User: What is this target, and where does the antibody Fv sit on it?

Target: MKAEYGNEADRTAALIEIWREVLGPQHLDEDSDLFEAGGASMHVLEIVGRVSEVMDVNVRLRQIFEYSTPKSLSVFLGASQLQSER

Starting Fv: VH: DVQLQESGPGLVKPSQSLSLTCTVTGYSDLDQVILNWIRQFPGNKLEWMGYIDFFGLTVYNPSLKSRISITRDTSKNQFFLQLNSVTTEDTATYYCAINPELNQYWGQGTLVTVSA VL: DIVLTQSPTIMSVSPGEKVTLTCSASSSSVGSQLYWYQQKPGSSPKVWIYSTSYLASGVPARFSGSGSGTSYSLTISSMEAEDAASYFCLQVYGDILTFGGGTKLELK

This is the structural model for those sequences.
Amino acid sequence: MKAEYGNEADRTAALIEIWREVLGPQHLDEDSDLFEAGGASMHVLEIVGRVSEVMDVNVRLRQIFEYSTPKSLSVFLGASQLQSER
Amino acid sequence: DVQLQESGPGLVKPSQSLSLTCTVTGYSDLDQVILNWIRQFPGNKLEWMGYIDFFGLTVYNPSLKSRISITRDTSKNQFFLQLNSVTTEDTATYYCAINPELNQYWGQGTLVTVSA
Amino acid sequence: DIVLTQSPTIMSVSPGEKVTLTCSASSSSVGSQLYWYQQKPGSSPKVWIYSTSYLASGVPARFSGSGSGTSYSLTISSMEAEDAASYFCLQVYGDILTFGGGTKLELK
């Protein structure tokens, strides 16, 4: 994961922006659930690609629907990074 | 390597149903993919027909909605297309394609001709 | 209903020239995604650009994508012989996918 996404707040802000880019203009925040905000299966594919590219991480489809808010995915990505450093 | 192979009859008579199978090899998480059926007409126009998602839910092109069915058997690594009440306008090369992530893998395609 | 228009149907370009392929949507769509596909004769289409501007794996850096609203472009900074192919745009809006009619790019 790129160094600029090492802290949760910066990661969460970037994920909110990815949600906005994929879902289009609407009010979105760290608690905005992808599917409640109108996301569908093809949006999940798009989010996987953008998160993987922007943050240089490996994210799978099922992780997006398990961690379907910017905050929850941010927390998961942070935890995953710590495990790989061990 | 991921490989997709379409199979089924190459010739179908008008008013009958077109049935195709897509067999996927080389990918282990088939219940975590989106599978699309796409066809290409003579003259090279592409038409998305529909997909089945990682929950098993289907979305169809509205132009085909009354005639199309997409199903799967992930235990056999197979996905199925049925198109009912075909006409000569359904003559095309039929492709399956999967989207596990942003990578998309396509079959080679199979020509289906609808002719009397 | 979204209609994607790609014109011209055929474009001939000399080696080394800049190429711009266009895709126009009949209406603006909120949250829509635009993909580009390359297809060579005898082969299935391949995703080339996703999300308007992100290159698929293995796509040469001379390719780029841009656009917003109803107007999108695929650009090749310097035409190579291997770039001769048909190019299709695809719009993803919600769950519905729509292909453009395609542009065949030929080498002069």

Model: It is a Streptomyces acyl carrier protein. The site centres on the helical stretch from Ser41 to Glu53, flanked by Glu21 to Gln26 and by Arg60, Leu61 and Phe65. Binder residues carry H: or L: for the heavy or light chain, target residues have no prefix, and numbering is sequential along each chain. All structures and outcomes here are computed predictions, not measurements.

User: What happens with serine in place of H:Asp53, leucine in place of L:Tyr35 and arginine in place of L:Ser51?

Model: This variant underperforms badly in silico. Originally, H:Asp53 hydrogen-bonds to Ser41, and both light-chain residues to Glu46. Losing those bonds may matter, but there is no reliable pose to show what replaces them.

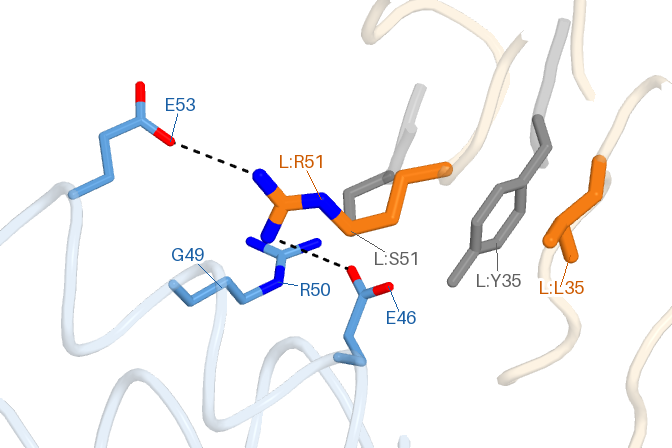
Arginine in place of L:Ser51 and leucine in place of L:Tyr35, with old side chains gray, new ones orange and target residues, including Glu46 and Arg50, blue. Dashes in these pictures mark polar contacts in a single prediction; the text goes by what most predictions agree on, which may be fewer bonds.

User: And asparagine in place of L:Gly31, in CDR-L1?

Model: Predicted binding is about the same. The glycine only grazes the target, while asparagine rests against Leu23 without evident benefit. The parent sequence stays.

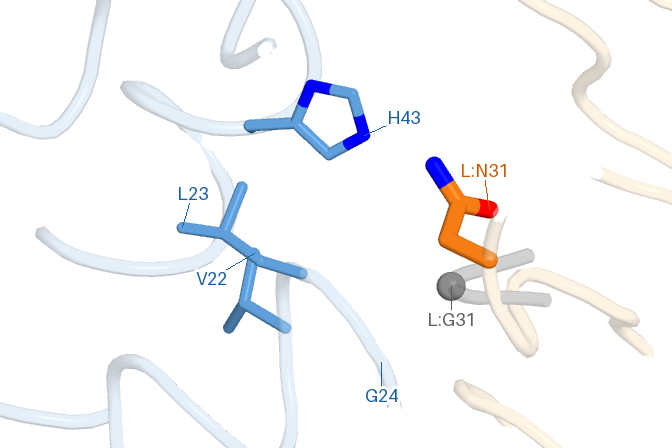
Asparagine in place of L:Gly31, near Leu23 and His43.

User: What about tyrosine in place of H:Asp53, in CDR-H2?

Model: It comes out level in the prediction and is not kept. The Ser41 hydrogen bond gives way to packing on Phe65. The pose shifts, and H:Asp31 gains a salt bridge to Arg60 while H:Phe54 loses Phe65, so gains and losses may cancel.

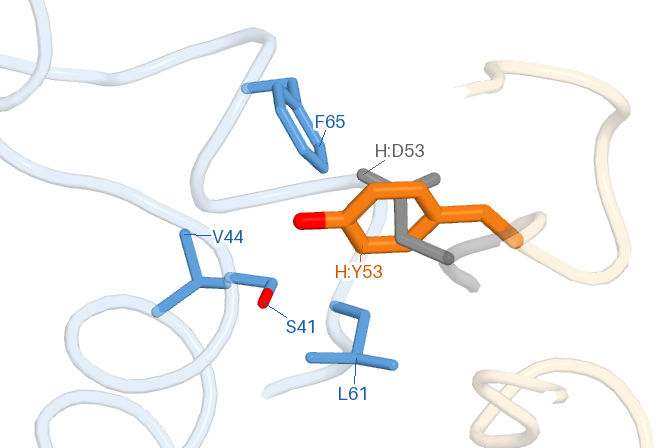
Tyrosine in place of H:Asp53, near Ser41 and Phe65, with the old binder laid onto the new pose.

User: Serine in place of H:Asp53, phenylalanine in place of L:Tyr35 and glutamine in place of framework residue L:Tyr50?

Model: That is a far poorer predicted binder, with no dependable pose. Phenylalanine lacks the hydroxyl for bonding to Glu46, but the Ser41 bond and L:Tyr50's faint contact with Glu46 and Gly49 may also be disturbed.

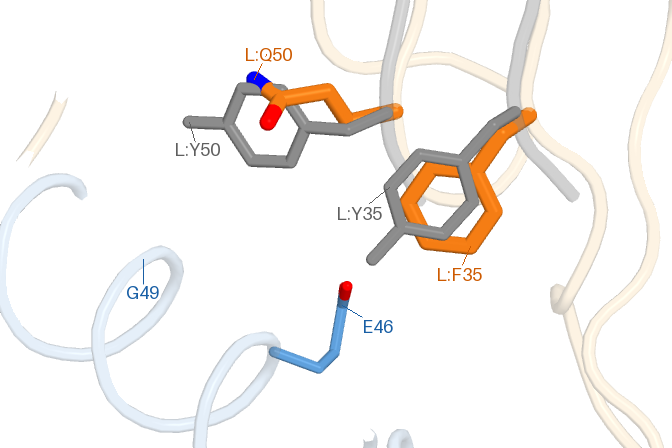
Glutamine in place of L:Tyr50 and phenylalanine in place of L:Tyr35, laid onto the earlier pose near Glu46 and Gly49.

User: How about asparagine in place of H:Asp29, methionine in place of L:Tyr35 and proline in place of L:Ser51?

Model: The modelled interaction gets much weaker. The charge that pairs with Arg60 disappears, as do two hydroxyls facing Glu46. Either loss could contribute, though the new contacts are uncertain.

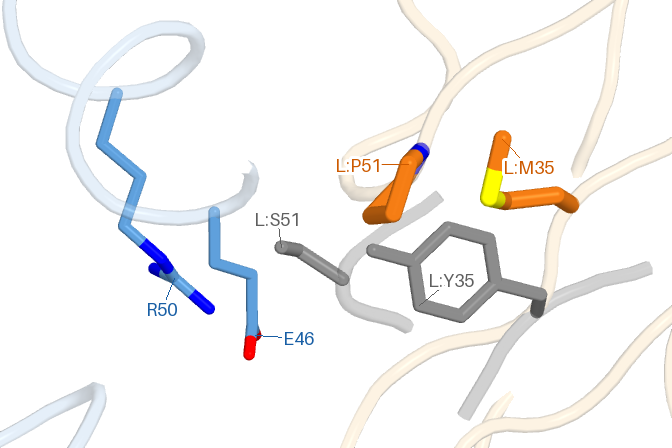
Proline in place of L:Ser51 and methionine in place of L:Tyr35, near Glu46 and Arg50.

User: Glutamate in place of H:Asp53, tryptophan in place of H:Leu102 and lysine in place of L:Ser51?

Model: This variant falls far behind in the prediction and cannot be placed reliably. H:Leu102, in CDR-H3, lies against Gly49, where tryptophan might crowd the helix, but partners of Ser41 and Glu46 change too.

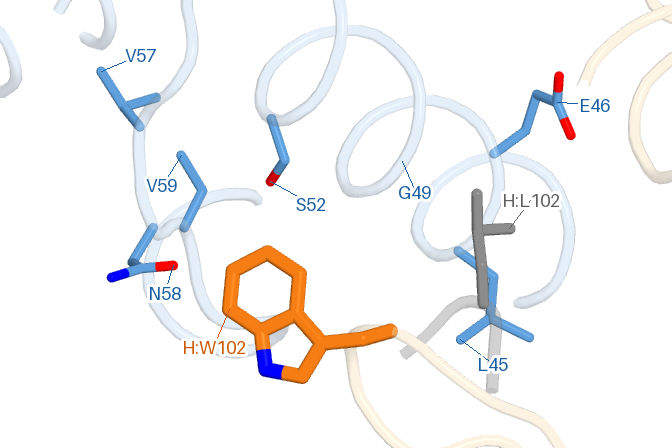
Tryptophan in place of H:Leu102, laid onto the earlier pose near Leu45, Gly49 and Ser52.

User: What does glycine in place of L:Ser51 do alone?

Model: Computed binding hardly moves, and the parent sequence stands. This CDR-L2 position loses its hydrogen bond and merely brushes Glu46 and Arg50, suggesting that the bond is dispensable.

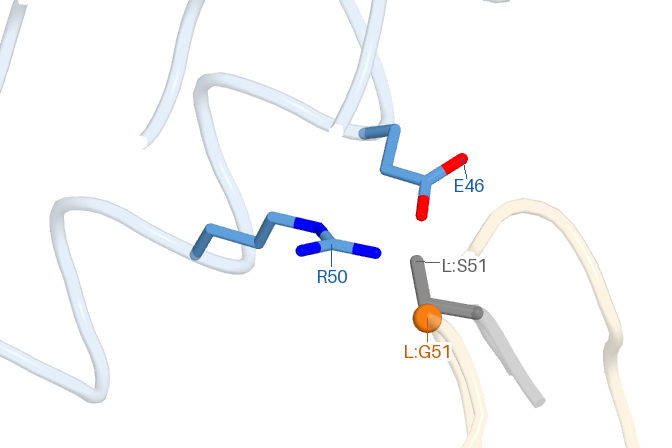
Glycine in place of L:Ser51, beside Glu46 and Arg50.

User: Glutamate in place of H:Gln32, proline in place of L:Val30 and asparagine in place of L:Gly31?

Model: The result is roughly a tie in silico, so none is retained. Glutamate keeps glutamine's packing on Arg62 and adds salt bridges to Arg60 and Arg62. Proline holds Pro25 but loses Gly24, while asparagine meets Leu23 and bonds through its backbone to His43. The contacts do not explain the lack of gain.

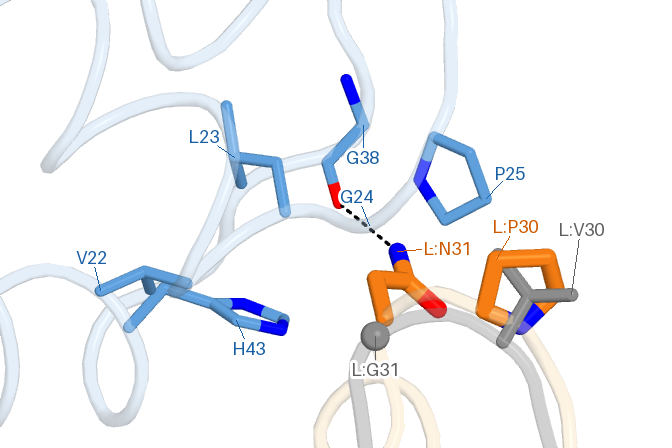
Asparagine in place of L:Gly31 and proline in place of L:Val30, near Leu23, Pro25 and His43.

User: Arginine in place of H:Asn99, glutamate in place of L:Gly31 and glycine in place of L:Asp95?

Model: Predicted binding drops sharply, leaving no trustworthy pose. In the parent sequence, H:Asn99 sits against Leu45, while the other two scarcely reach the target. New charges beside the nonpolar Leu45 and Leu23 are one possible cause.

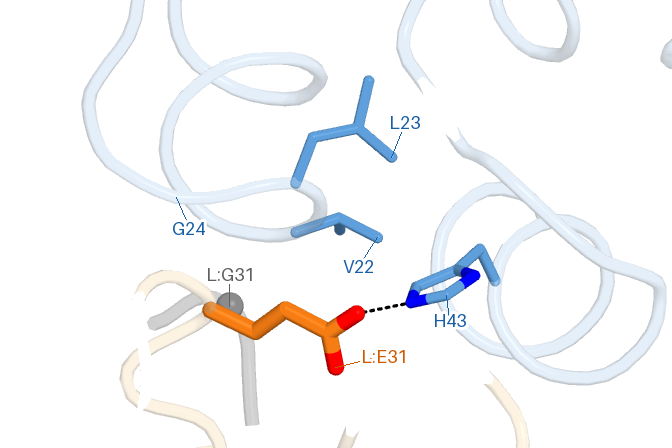
Glutamate in place of L:Gly31, near Val22, Leu23 and His43.

User: And isoleucine in place of L:Val30, alanine in place of L:Ser51 and glycine in place of L:Leu97?

Model: This one underperforms in silico, and its pose is uncertain. The original residues contact Gly24 and Pro25, Glu46, and Met42, respectively. Since the serine's bond seems expendable, removing CDR-L3 packing on Met42 is a plausible but unproven cause.

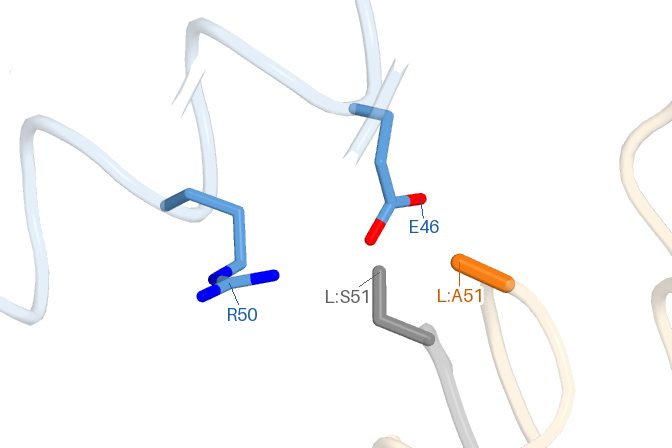
Alanine in place of L:Ser51, near Glu46 and Arg50.

User: Glutamate in place of H:Gln32, arginine in place of H:Glu101 and asparagine in place of L:Gly31?

Model: This variant comes out ahead in the prediction and becomes the parent sequence. Where glutamine lay against Arg62, H:Glu32 in CDR-H1 forms a salt bridge with Arg60 and bonds to Leu61's backbone. H:Glu101 rested on Val48, whereas arginine bonds to Gly49's backbone and pairs with Glu53. L:Asn31's backbone bonds to His43. Better charge matching may help. The other two substitutions appeared in a tie, which points toward the arginine, but that variant also carried L:Pro30.

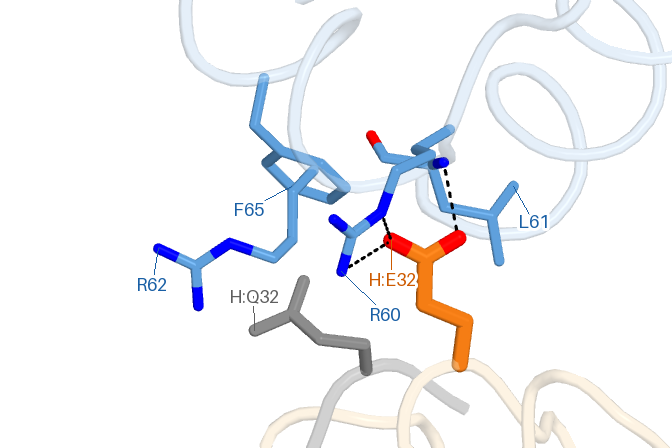
Glutamate in place of H:Gln32, near Arg60, Leu61 and Arg62.

User: Threonine in place of H:Asp31, aspartate in place of H:Glu32 and aspartate in place of H:Tyr51?

Model: The modelled interaction weakens greatly, and no clear pose emerges. H:Asp31 only skims Arg60. The shorter H:Asp32 may fail to reach Arg60 and Leu61, and H:Asp51 puts a charge where a ring covered Met42.

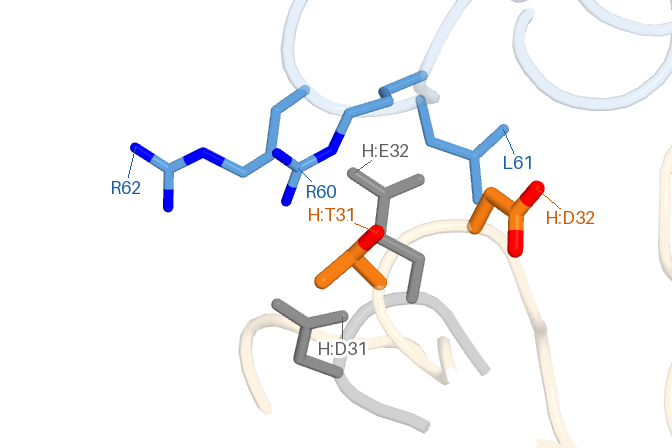
Aspartate in place of H:Glu32 and threonine in place of H:Asp31, laid onto the earlier pose near Arg60 and Leu61.

User: What about tyrosine in place of H:Phe54?

Model: It outperforms the parent sequence in silico and is carried forward. This CDR-H2 ring keeps Phe65 and trades Leu61 for Ser41, which H:Ile34 also regains. A hydroxyl-bearing ring may suit this partly polar patch, although no new hydrogen bond appears.

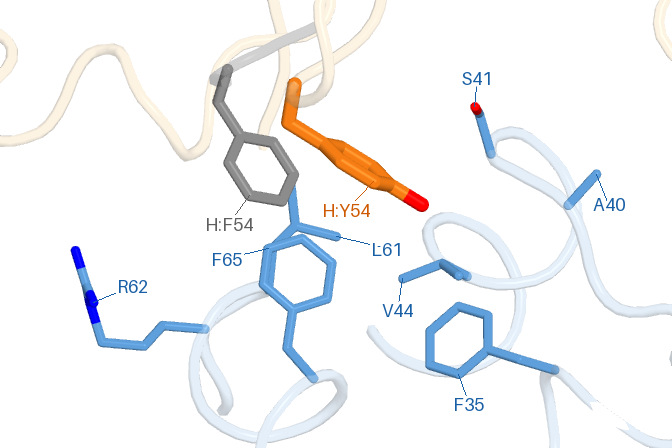
Tyrosine in place of H:Phe54, near Ser41, Leu61 and Phe65.

User: Tyrosine in place of H:Pro100, alanine in place of L:Ser32 and leucine in place of L:Gln33?

Model: Together they give a better predicted binder, the new parent sequence. L:Gln33 lay against Glu46, while leucine settles on Val22 and His43. H:Pro100 grazed Leu45, but neither H:Tyr100 nor L:Ala32 makes a steady contact. The pose shifts, bringing H:Tyr54 onto Val44 and Leu45 and taking H:Tyr51 off Met42. Added hydrophobic packing may explain the gain, though no substitution is isolated.

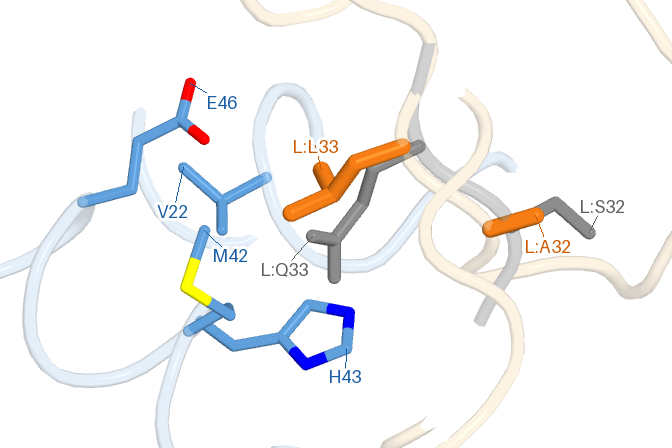
Leucine in place of L:Gln33 and alanine in place of L:Ser32, near Val22, His43 and Glu46, with the old binder laid onto the new pose.

User: Tyrosine in place of H:Asp53, leucine in place of H:Asn99 and methionine in place of H:Leu102?

Model: The variant comes out behind in the prediction. Tyrosine bonds to Ser41's backbone and reaches Phe65, and leucine firms up a faint Met42 contact. However, H:Leu102 now covers Glu46, Gly49, Arg50 and Glu53 in the parent sequence, whereas methionine only brushes Glu53. H:Tyr54 also loses Ser41 and Val44, so the losses may outweigh the gains.

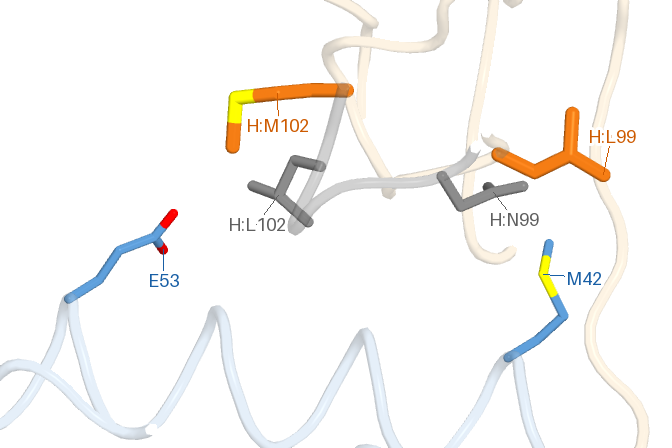
Methionine in place of H:Leu102 and leucine in place of H:Asn99, near Met42 and Glu53, with the old binder laid onto the new pose.

User: Arginine in place of H:Ile34, methionine in place of H:Arg101 and isoleucine in place of L:Tyr50?

Model: It is a poorer predicted binder. H:Arg34 bonds to Ser41 but gives up isoleucine's Leu45 contact. Methionine keeps the packing on Val48 and Gly49 but loses the hydrogen bonds H:Arg101 now makes to Asn58 and Val59's backbone. L:Ile50 largely loses Glu46. Any of these could contribute.

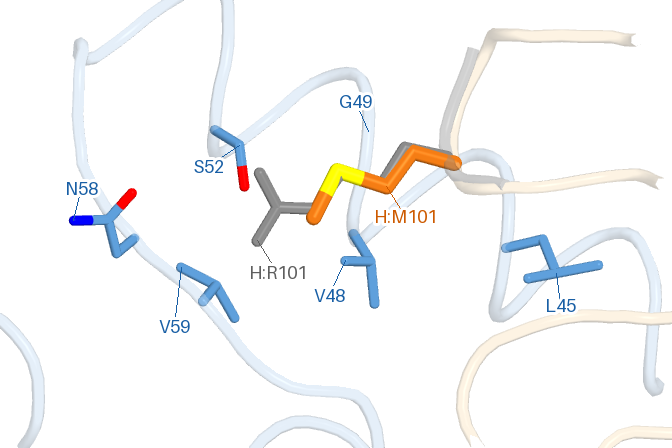
Methionine in place of H:Arg101, near Val48, Gly49, Asn58 and Val59.

User: Which design is best overall?

Model: It is the parent sequence carrying H:Glu32, H:Tyr54, H:Tyr100, H:Arg101, L:Asn31, L:Ala32 and L:Leu33. It far outperforms the start in silico, with moderate confidence in its modelled interface.

Its sequence: VH: DVQLQESGPGLVKPSQSLSLTCTVTGYSDLDEVILNWIRQFPGNKLEWMGYIDYFGLTVYNPSLKSRISITRDTSKNQFFLQLNSVTTEDTATYYCAINYRLNQYWGQGTLVTVSA VL: DIVLTQSPTIMSVSPGEKVTLTCSASSSSVNALLYWYQQKPGSSPKVWIYSTSYLASGVPARFSGSGSGTSYSLTISSMEAEDAASYFCLQVYGDILTFGGGTKLELK

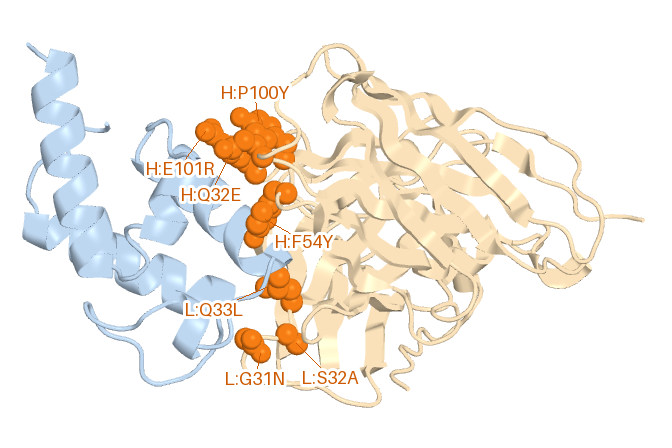
The whole final complex, with the target pale blue, the binder pale orange and side chains that differ from the start as orange spheres.

User: What does this target want from a binder?

Model: The predictions favor a largely nonpolar cover over the central helix: H:Tyr54 spanning Ser41, Val44, Leu45, Leu61 and Phe65, H:Ile34 and L:Val92 on Met42, H:Leu102 around Gly49, and L:Leu33 on Val22 and His43. Around it, they favor acidic H:Asp29 and H:Glu32 facing Arg60, a long hydrogen-bond donor in H:Arg101, and L:Tyr35's hydroxyl at Glu46. Only the gain from H:Tyr54 is isolated by a single substitution.

The starting design tolerates glycine in place of L:Ser51 or tyrosine in place of H:Asp53. The predictions disfavor combinations that replace L:Tyr35 or H:Leu102, strip packing from Met42, or put new charges against Met42 and Leu45.